Reshaping an antibody interface against a bacterial restriction enzyme domain

The target is a bacterial type I restriction enzyme R protein N-terminal domain-containing protein.

Target sequence: MDRRADIIVTSADHTPQLVVEVKNRTDMSPEWAARLRRNLFAHAAVLPTPFFMLALPDRFYLWKGEHTSGDAPADYVIDASDLLRPYSGGNGAGEESSSGYALELMISSWLHDLLRAEHLAPDERLAWLFDSGLYDAIRHGAVHTEASV

Starting antibody Fv, numbered sequentially along each chain: VH: DVQLQESGPSLVKPSQTLSLTCSVTGDDFEFNSYSWIRKFPGNRLEYMGYVDDDGDTSYNPSLKSRISITRDTSKNQYYLDLNSVTTEDTATYYCANKYLPYWGQGTLVTVSA VL: DIVLTQSPATLSVTPGNSVSLSCRASQSIILVLHWYQQKSHESPRLLIKYAKYRMSGIPSRFRGRGRGTRFRLSINSVETEDFGMYFCQQSLYFPPTFGGGTKLEIK

Co-folded model of the target and the binder:
């Protein structure tokens, strides 16, 4: 599998709000995540948006704010296993996928469902979506990938 | 400061494999992804493909099974192999980081009988 | 593949005047369009990322705008060092693709 894509999520008014970088790695530290983000931004590798997410099979790292630079740690660290389980077939949730493409599809599928939800029931596992302002920024928007969603 | 330098042959015969090396300095090589781009006579640019920090690759479908991009983190190098070349592969070959703010100087490769 | 069409193919200008270069995409690429300058015997130089974000060290006379399928690069008060080729490039969809270029030359 030799495809890779950046995931861009736009608001209902078509404004870019979230960039998701997908890495098929597990057990990576917050310090590793911060270093990777710094390197991507230093190389102008990502579109500046109000939210940036590094998405691993077991964990999401979320930064809030276009202005954040340097080695700032993620504002939120999220256990991704529960969120991605429905998209992995249940087995191997939180583990490395068979390919980066398969992981990318799981994440984009989860985002599609999130954006199409008419309402989200209260769930403490999703508190970060509301607390960060991410859900309000992207609801009723669209997911954009190289693989076309 | 990030610097990329191409090396390899300037002349290759048709049907042979074109092999190029890119040496990278001033970059955190293990966290970065790198690409090959070529410029044909007549100023047409073509993105050939990239190799990610973990060794995963993506190739332009136009090059499909002819192209291989590999990397060696211990040497801060990555490589292009283009198989079964024809005269239409004559171009200036550039190494660059995946997202293209840094380019090498380019090396002209001529494919000629 | 996403086709980028640049116009005009050649643009002749007297130094001191301003110009605008066009790039059109065959489908929406949001803001994921970049502008490069290439002078004779040099490698491409990235000027603008994501339609409007000028790279460090690029003079403020270079300005990018656009979204969707229509993008422009403006050069206010062209200087003699600005002559050369200009390419747009998209990277939303793989493979990244380049426009055919606009040659900026002295009138």
């Amino acid at each position: 599998m030799d495809r890779r894509a950046d995931i861009i999520v736009t608001s209902a008014d078509h404004t870019p709000q979230l960039v998701v970088e997908v890495k098929n790695r597990t057990d990576m530290s917050p310090e590793w995540a911060a270093r990777l983000r710094r390197n991507l931004f230093a190389h102008a590798a990502v579109l500046p948006t109000p939210f940036f997410m590094l998405a691993l099979p077991d964990r999401f790292y979320l930064w809030k704010g276009e202005h954040t630079s340097g080695d700032a740690p993620a504002d939120y660290v999220i256990d991704a296993s529960d969120l991605l389980r429905p998209y992995s077939g249940g087995n191997g949730a939180g583990e490395e996928s068979s390919s980066g493409y398969a992981l990318e599809l799981m994440i984009s599928s989860w985002l599609h469902d999130l954006l199409r939800a008419e309402h989200l029931a209260p769930d403490e596992r999703l508190a970060w979506l509301f607390d960060s302002g991410l859900y309000d920024a992207i609801r009723h928007g669209a997911v954009h990938t190289e693989a076309s969603v | 400061d990030v610097q990329l330098q191409e090396s390899g042959p300037s002349l290759v015969k048709p049907s042979q494999t074109l092999s190029l090396t890119c040496s990278v300095t001033g970059d955190d090589f293990e966290f970065n992804s790198y690409s090959w781009i070529r410029k044909f006579p007549g100023n047409r640019l073509e993105y050939m493909g990239y190799v990610d920090d973990d060794g995963d690759t993506s190739y332009n479908p136009s090059l499909k099974s002819r192209i291989s991009i590999t990397r060696d983190t211990s040497k801060n190098q990555y490589y292009l192999d283009l198989n079964s070349v024809t005269t239409e592969d004559t171009a200036t070959y550039y190494c660059a980081n995946k997202y293209l703010p840094y380019w090498g100087q380019g090396t002209l490769v001529t494919v000629s009988a | 593949d996403i086709v980028l069409t640049q116009s005009p193919a050649t643009l002749s200008v007297t130094p001191g005047n301003s110009v605008s270069l066009s790039c059109r995409a065959s489908q929406s690429i949001i803001l994921v369009l970049h502008w490069y300058q290439q002078k004779s015997h040099e490698s491409p130089r990235l000027l603008i990322k994501y339609a409007k974000y000028r790279m460090s060290g690029i003079p403020s006379r270079f300005r990018g705008r656009g979204r969707g399928t229509r993008f422009r690069l403006s050069i206010n008060s062209v200087e003699t060092e600005d002559f050369g080729m200009y390419f747009c490039q998209q990277s939303l969809y793989f493979p990244p693709t380049f426009g055919g270029g606009t040659k900026l030359e002295i009138k």

Every structure and outcome here comes from computation, and no affinity has been measured.

Step 1. What does heavy Tyr102Phe do in CDR-H3?

Result: The variant is predicted to bind better and becomes the reference, the design that the next step builds on and is compared with. The ring still rests against target His43, so the hydroxyl appears dispensable. Heavy Phe31 loses a backbone hydrogen bond to target Asn39, while heavy Asp28 gains contacts with target Arg38 and Asn39, so the benefit may be indirect.

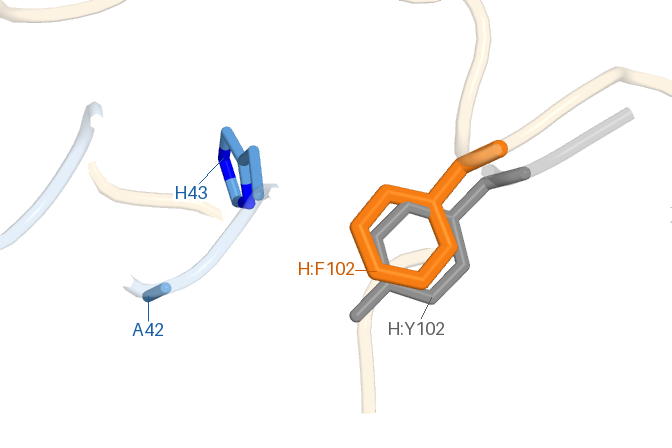
Heavy Tyr102Phe beside target Ala42 and His43, with the old side chain gray, the new one orange and target residues blue. Only one of the repeated predictions is pictured each time, with dashes for its possible hydrogen bonds; the text counts only contacts that most of the models share.

Step 2. What happens with heavy Phe102Arg and light Tyr50Glu?

Result: Predicted binding is far worse, and the complex cannot be modelled reliably. In the reference, heavy Phe102 touches target His43, while light Tyr50 in CDR-L2 lies along the target's Ala45 to Pro48 loop and hydrogen bonds to its backbone. Charged side chains probably suit this largely nonpolar patch poorly.

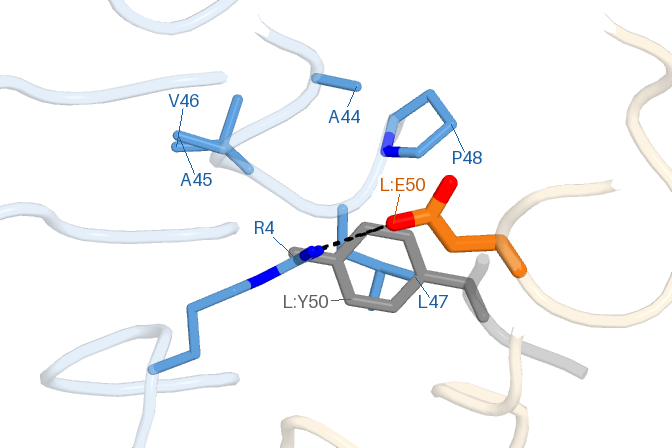
Light Tyr50Glu with target Arg4 and Ala44 through Pro48.

Step 3. How do heavy Asp27Glu and light Ile30Thr fare?

Result: The pair is predicted to be strongly deleterious. Heavy Glu27 keeps the hydrogen bond to target His43, but the smaller, more polar light Thr30 gives up isoleucine's packing against target Ile8 and His144. That loss is a plausible cause, although heavy Asp28 and Asn32 also lose contacts with target Asn39.

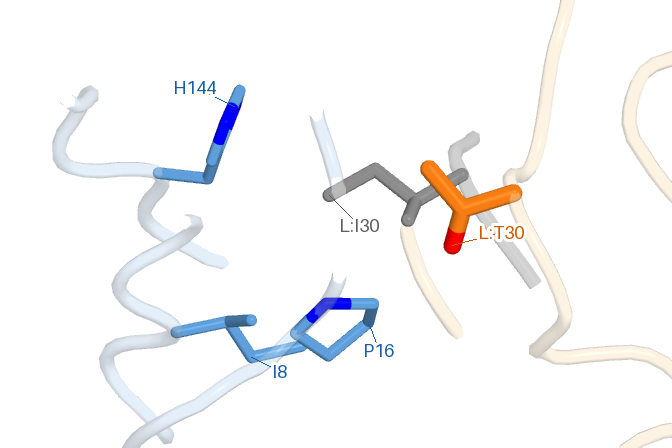
Light Ile30Thr near target Ile8, Pro16 and His144.

Step 4. What about heavy Asn97Ser and Tyr99Pro, both in CDR-H3?

Result: This design is predicted to bind better, and both substitutions carry forward. Serine settles against target His43, which asparagine only grazed, and proline contacts target Ala44 as well as Ala45. Heavy Asp54 gains a salt bridge to target Arg25, and light Tyr50 trades its hydrogen bond to the backbone of target Leu47 for one to Ala44. Smaller residues may let CDR-H3 sit closer.

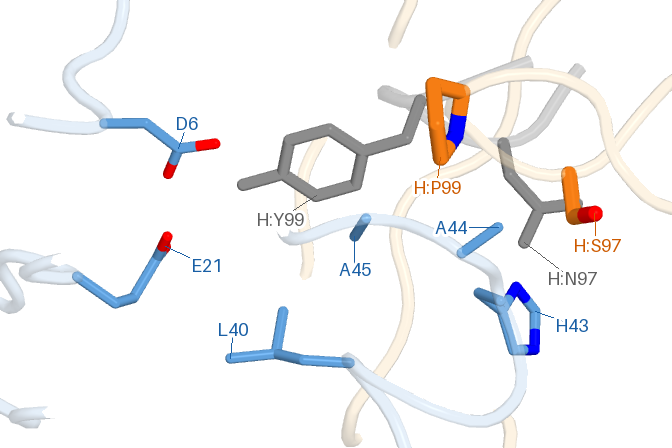
Heavy Asn97Ser and Tyr99Pro near target Leu40, His43, Ala44 and Ala45.

Step 5. What follows from heavy Asp27Thr with light Tyr50Met?

Result: The variant is predicted to bind far worse, with no dependable placement on the target. Methionine lacks the ring and hydroxyl that tyrosine sets against the target's Ala44 to Pro48 loop, and threonine may not preserve aspartate's hydrogen bond to target His43. Either loss could matter.

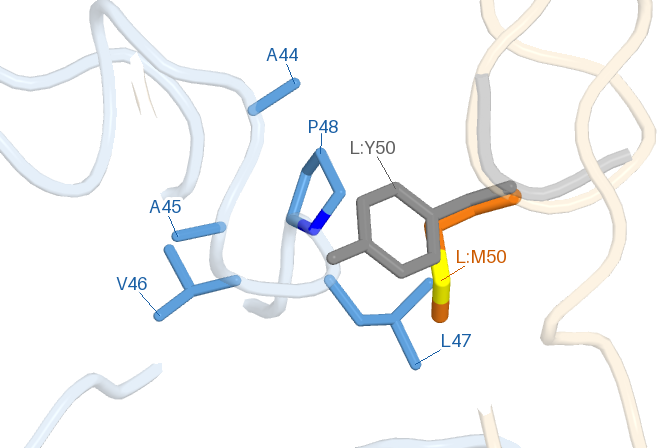
Light Tyr50Met laid onto the reference pose beside target Ala44 through Pro48.

Step 6. How does heavy Ser97Phe change things?

Result: It is predicted to be deleterious. Phenylalanine touches target His43 as serine does, but heavy Asp28 and Asn32 lose contacts with target Asn39. The bulky ring may disturb the way CDR-H1 meets the target helix.

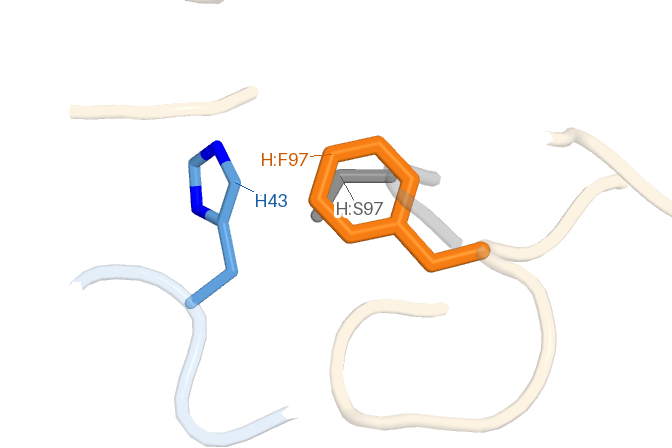
Heavy Ser97Phe next to target His43.

Step 7. What do heavy Asp53Leu and light Val32Leu do together?

Result: They are predicted to be beneficial, and the variant becomes the reference. In CDR-H2, heavy Leu53 replaces salt bridges to target Lys23 and Arg25 with packing against Lys23, presumably along its hydrocarbon stem. In CDR-L1, the longer light Leu32 nestles against target Ile8, which valine scarcely reached. Heavy Pro99 also picks up target His43. Better nonpolar contact may explain the gain, though neither substitution is tested alone.

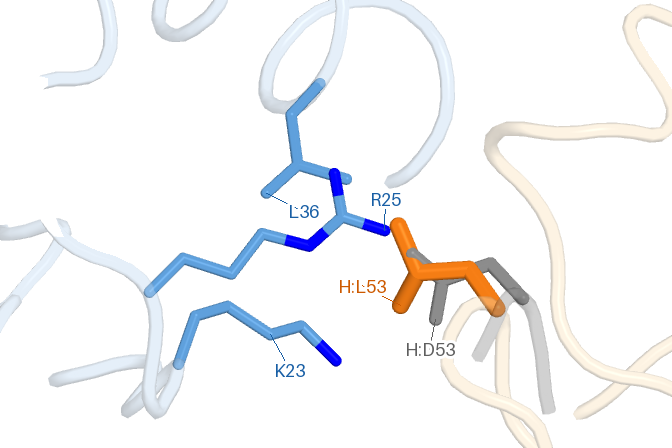
Heavy Asp53Leu with target Lys23, Arg25 and Leu36.

Step 8. What is the effect of heavy Lys98Arg plus Phe102Tyr?

Result: The design is predicted to bind worse. Arginine, like lysine, only brushes target His43, and either ring packs against that histidine. Heavy Ser97 even gains contact with it. The contacts do not explain the decline, but it agrees with the preference for phenylalanine in step 1.

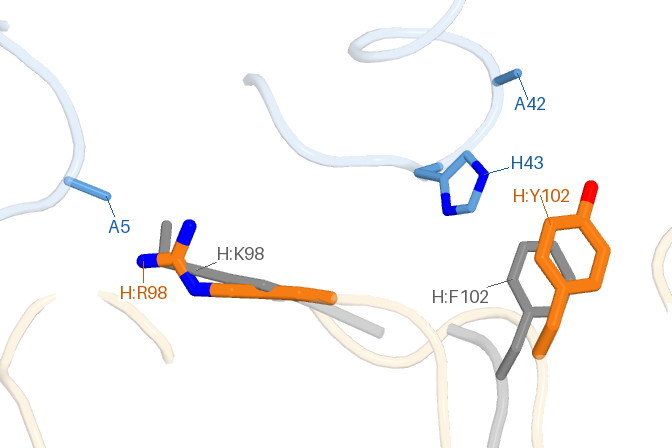
Heavy Lys98Arg and Phe102Tyr near target Ala5, Ala42 and His43.

Step 9. What if heavy Lys98Arg comes with heavy Pro101Ala?

Result: This pairing is predicted to be deleterious. Arginine now hydrogen bonds to the backbone of target Arg4, but brings positive charges close together. Alanine keeps proline's contact with target His43 while giving up its rigidity. Repulsion or a looser loop could be responsible.

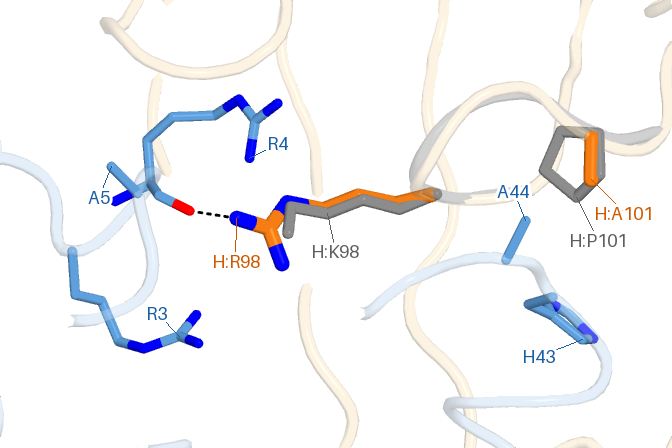
Heavy Lys98Arg and Pro101Ala near target Arg3, Arg4, His43 and Ala44.

Step 10. How does the design respond to heavy Leu53Asp and light Tyr53Met?

Result: It is predicted to bind far worse. Heavy Asp53 recovers the salt bridges to target Lys23 and Arg25, and light Met53 still touches target Pro48, but light Leu31 loses target Leu47. Exposed salt bridges compete with water and may gain little here, while flexible methionine may cover proline less well than a flat ring.

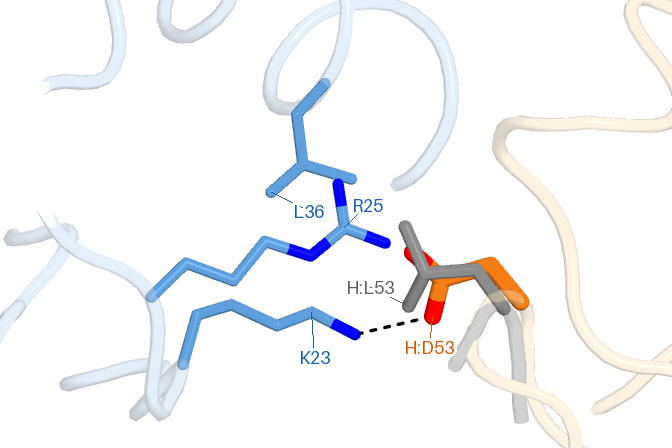
Heavy Leu53Asp with target Lys23, Arg25 and Leu36.

Step 11. What comes of heavy Asp28Trp and light Tyr50Trp?

Result: A much worse binder is predicted. Both tryptophans keep packing contacts but forfeit polar ones. Heavy position 28 loses its salt bridge to target Arg35 and hydrogen bond to Asn39, and light position 50 stops hydrogen bonding to the target backbone. Heavy Phe31 also loses much of its helix contact. Extra bulk seems a poor replacement for these interactions.

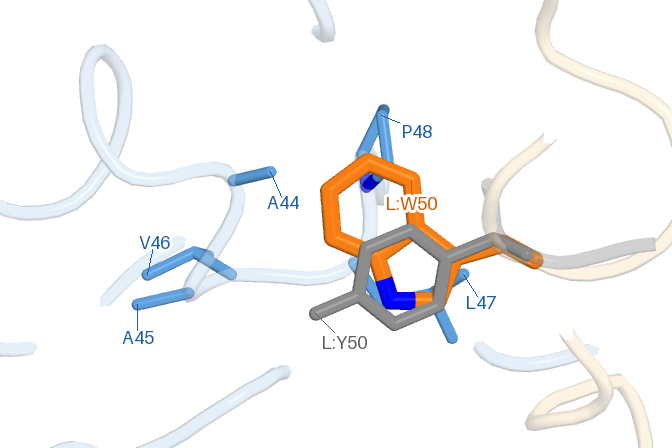
Light Tyr50Trp along target Ala44 through Pro48.

Step 12. What about heavy Asp52Leu with light Tyr93His?

Result: Together they are predicted to be strongly deleterious, and no trustworthy binding geometry emerges. In the reference, light Tyr93 in CDR-L3 leans on target Glu146, while heavy Asp52 has no consistent target partner. Lost packing or an altered CDR-H2 shape is possible, but the cause is unresolved.

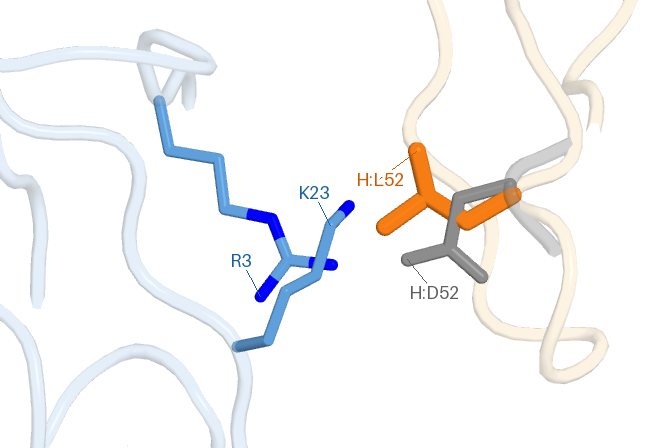
Heavy Asp52Leu laid onto the reference pose near target Arg3 and Lys23.

Step 13. How do light Leu31Phe and Tyr50Met play out?

Result: The variant is predicted to bind far worse, and it shifts on the target. Methionine retains only Leu47 from the target loop and makes none of tyrosine's hydrogen bonds. Phenylalanine keeps target Pro16 but swaps Leu47 for Ile8, which light Leu32 loses. Light Tyr53 also slips off target Pro48, suggesting that these side chains fit as a group.

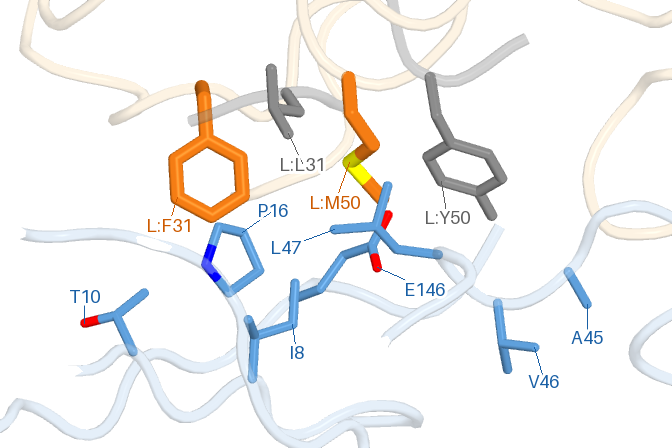
Light Leu31Phe and Tyr50Met near target Ile8, Pro16, Val46 and Leu47.

Step 14. What happens with heavy Asn32Asp and Leu53Asp?

Result: Predicted binding is much worse, again in a shifted pose. Heavy Asp32 abandons asparagine's hydrogen bonds to target Asn39 and His43 for salt bridges to Arg4 and Lys23, close to the like-charged target Glu21. Heavy Asp53 leaves target Lys23 for Arg4, and heavy Asp27 and Asp28 lose polar contacts with the helix. The added charge may draw the antibody out of a better fit.

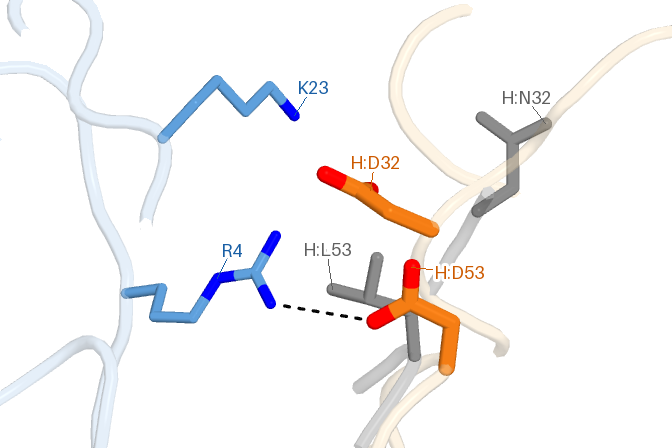
Heavy Asn32Asp and Leu53Asp near target Arg4 and Lys23, with the reference laid onto the new pose.

Step 15. What does heavy Pro99Tyr do on its own?

Result: It is predicted to be neutral, and the reference keeps proline. Tyrosine contacts target Leu40 and Ala45 in place of His43, Ala44 and Ala45, apparently an even trade. This hints that heavy Asn97Ser mattered in step 4, although the surrounding design has since changed.

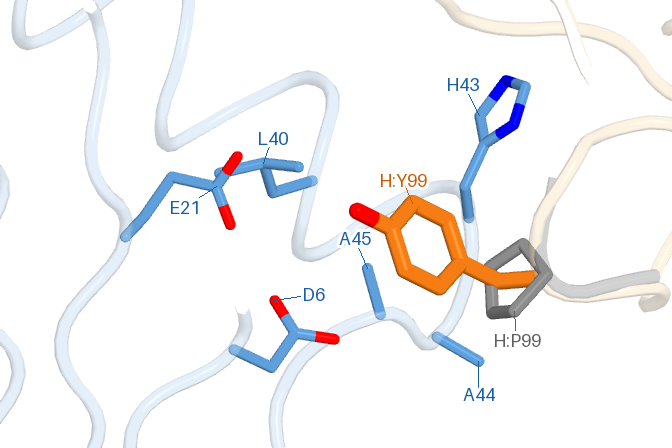
Heavy Pro99Tyr near target Leu40, His43, Ala44 and Ala45.

Step 16. What is the effect of heavy Leu100Gly?

Result: The variant is predicted to bind worse. Leucine has no lasting target contact and glycine merely skims target His43, yet heavy Pro99 loses target His43 and Ala44, and light Leu31 loses target Pro16. Leucine probably supports the binding loops in a way flexible glycine cannot.

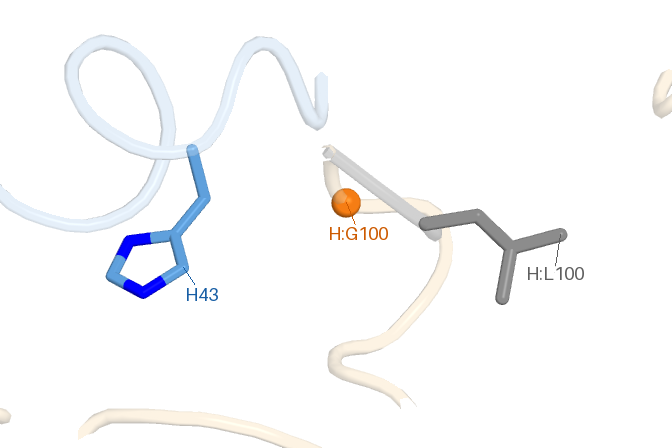
Heavy Leu100Gly beside target His43.

The best design overall comes from step 7 and carries heavy Asp53Leu, Asn97Ser, Tyr99Pro and Tyr102Phe with light Val32Leu. It is predicted to bind far better than the start, with moderate confidence in the modelled interface.

Final sequence: VH: DVQLQESGPSLVKPSQTLSLTCSVTGDDFEFNSYSWIRKFPGNRLEYMGYVDLDGDTSYNPSLKSRISITRDTSKNQYYLDLNSVTTEDTATYYCASKPLPFWGQGTLVTVSA VL: DIVLTQSPATLSVTPGNSVSLSCRASQSIILLLHWYQQKSHESPRLLIKYAKYRMSGIPSRFRGRGRGTRFRLSINSVETEDFGMYFCQQSLYFPPTFGGGTKLEIK

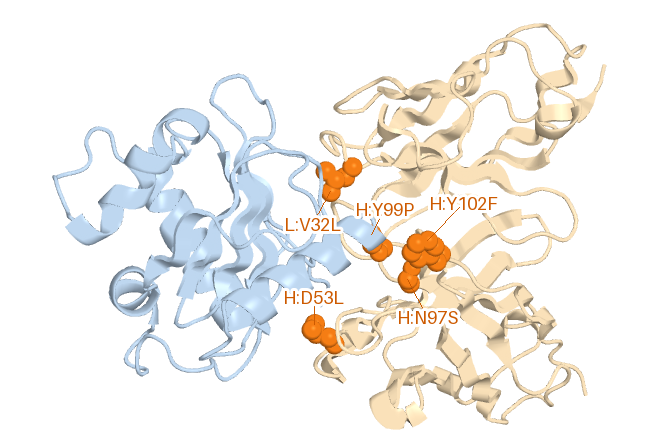
The final complex, with the target pale blue, the binder pale orange and side chains that differ from the start as orange spheres.

Against the target helix bearing Arg35, Asn39 and His43, the predictions favor short polar side chains at heavy Asp27, Asp28 and Asn32, alongside the ring of heavy Phe31. Around target His43 they favor a small residue at heavy 97, phenylalanine at heavy 102 and a supporting heavy Leu100. Heavy 99 accepts proline or tyrosine.

On the target's Ala44 to Pro48 loop, they favor light Tyr50, which combines packing with hydrogen bonds to the backbone. Every variant replacing it is predicted to bind far worse, though each carries a second substitution. Also on the evidence of paired changes, they favor aliphatic residues at light 30 to 32 near target Ile8 and Pro16, tyrosines at light 53 and 93, and leucine at heavy 53 against target Lys23.

The predictions argue against bulk at heavy 97, glycine at heavy 100 and, less certainly, arginine at heavy 98. They also discourage pursuing new salt bridges at the expense of existing packing and hydrogen bonds.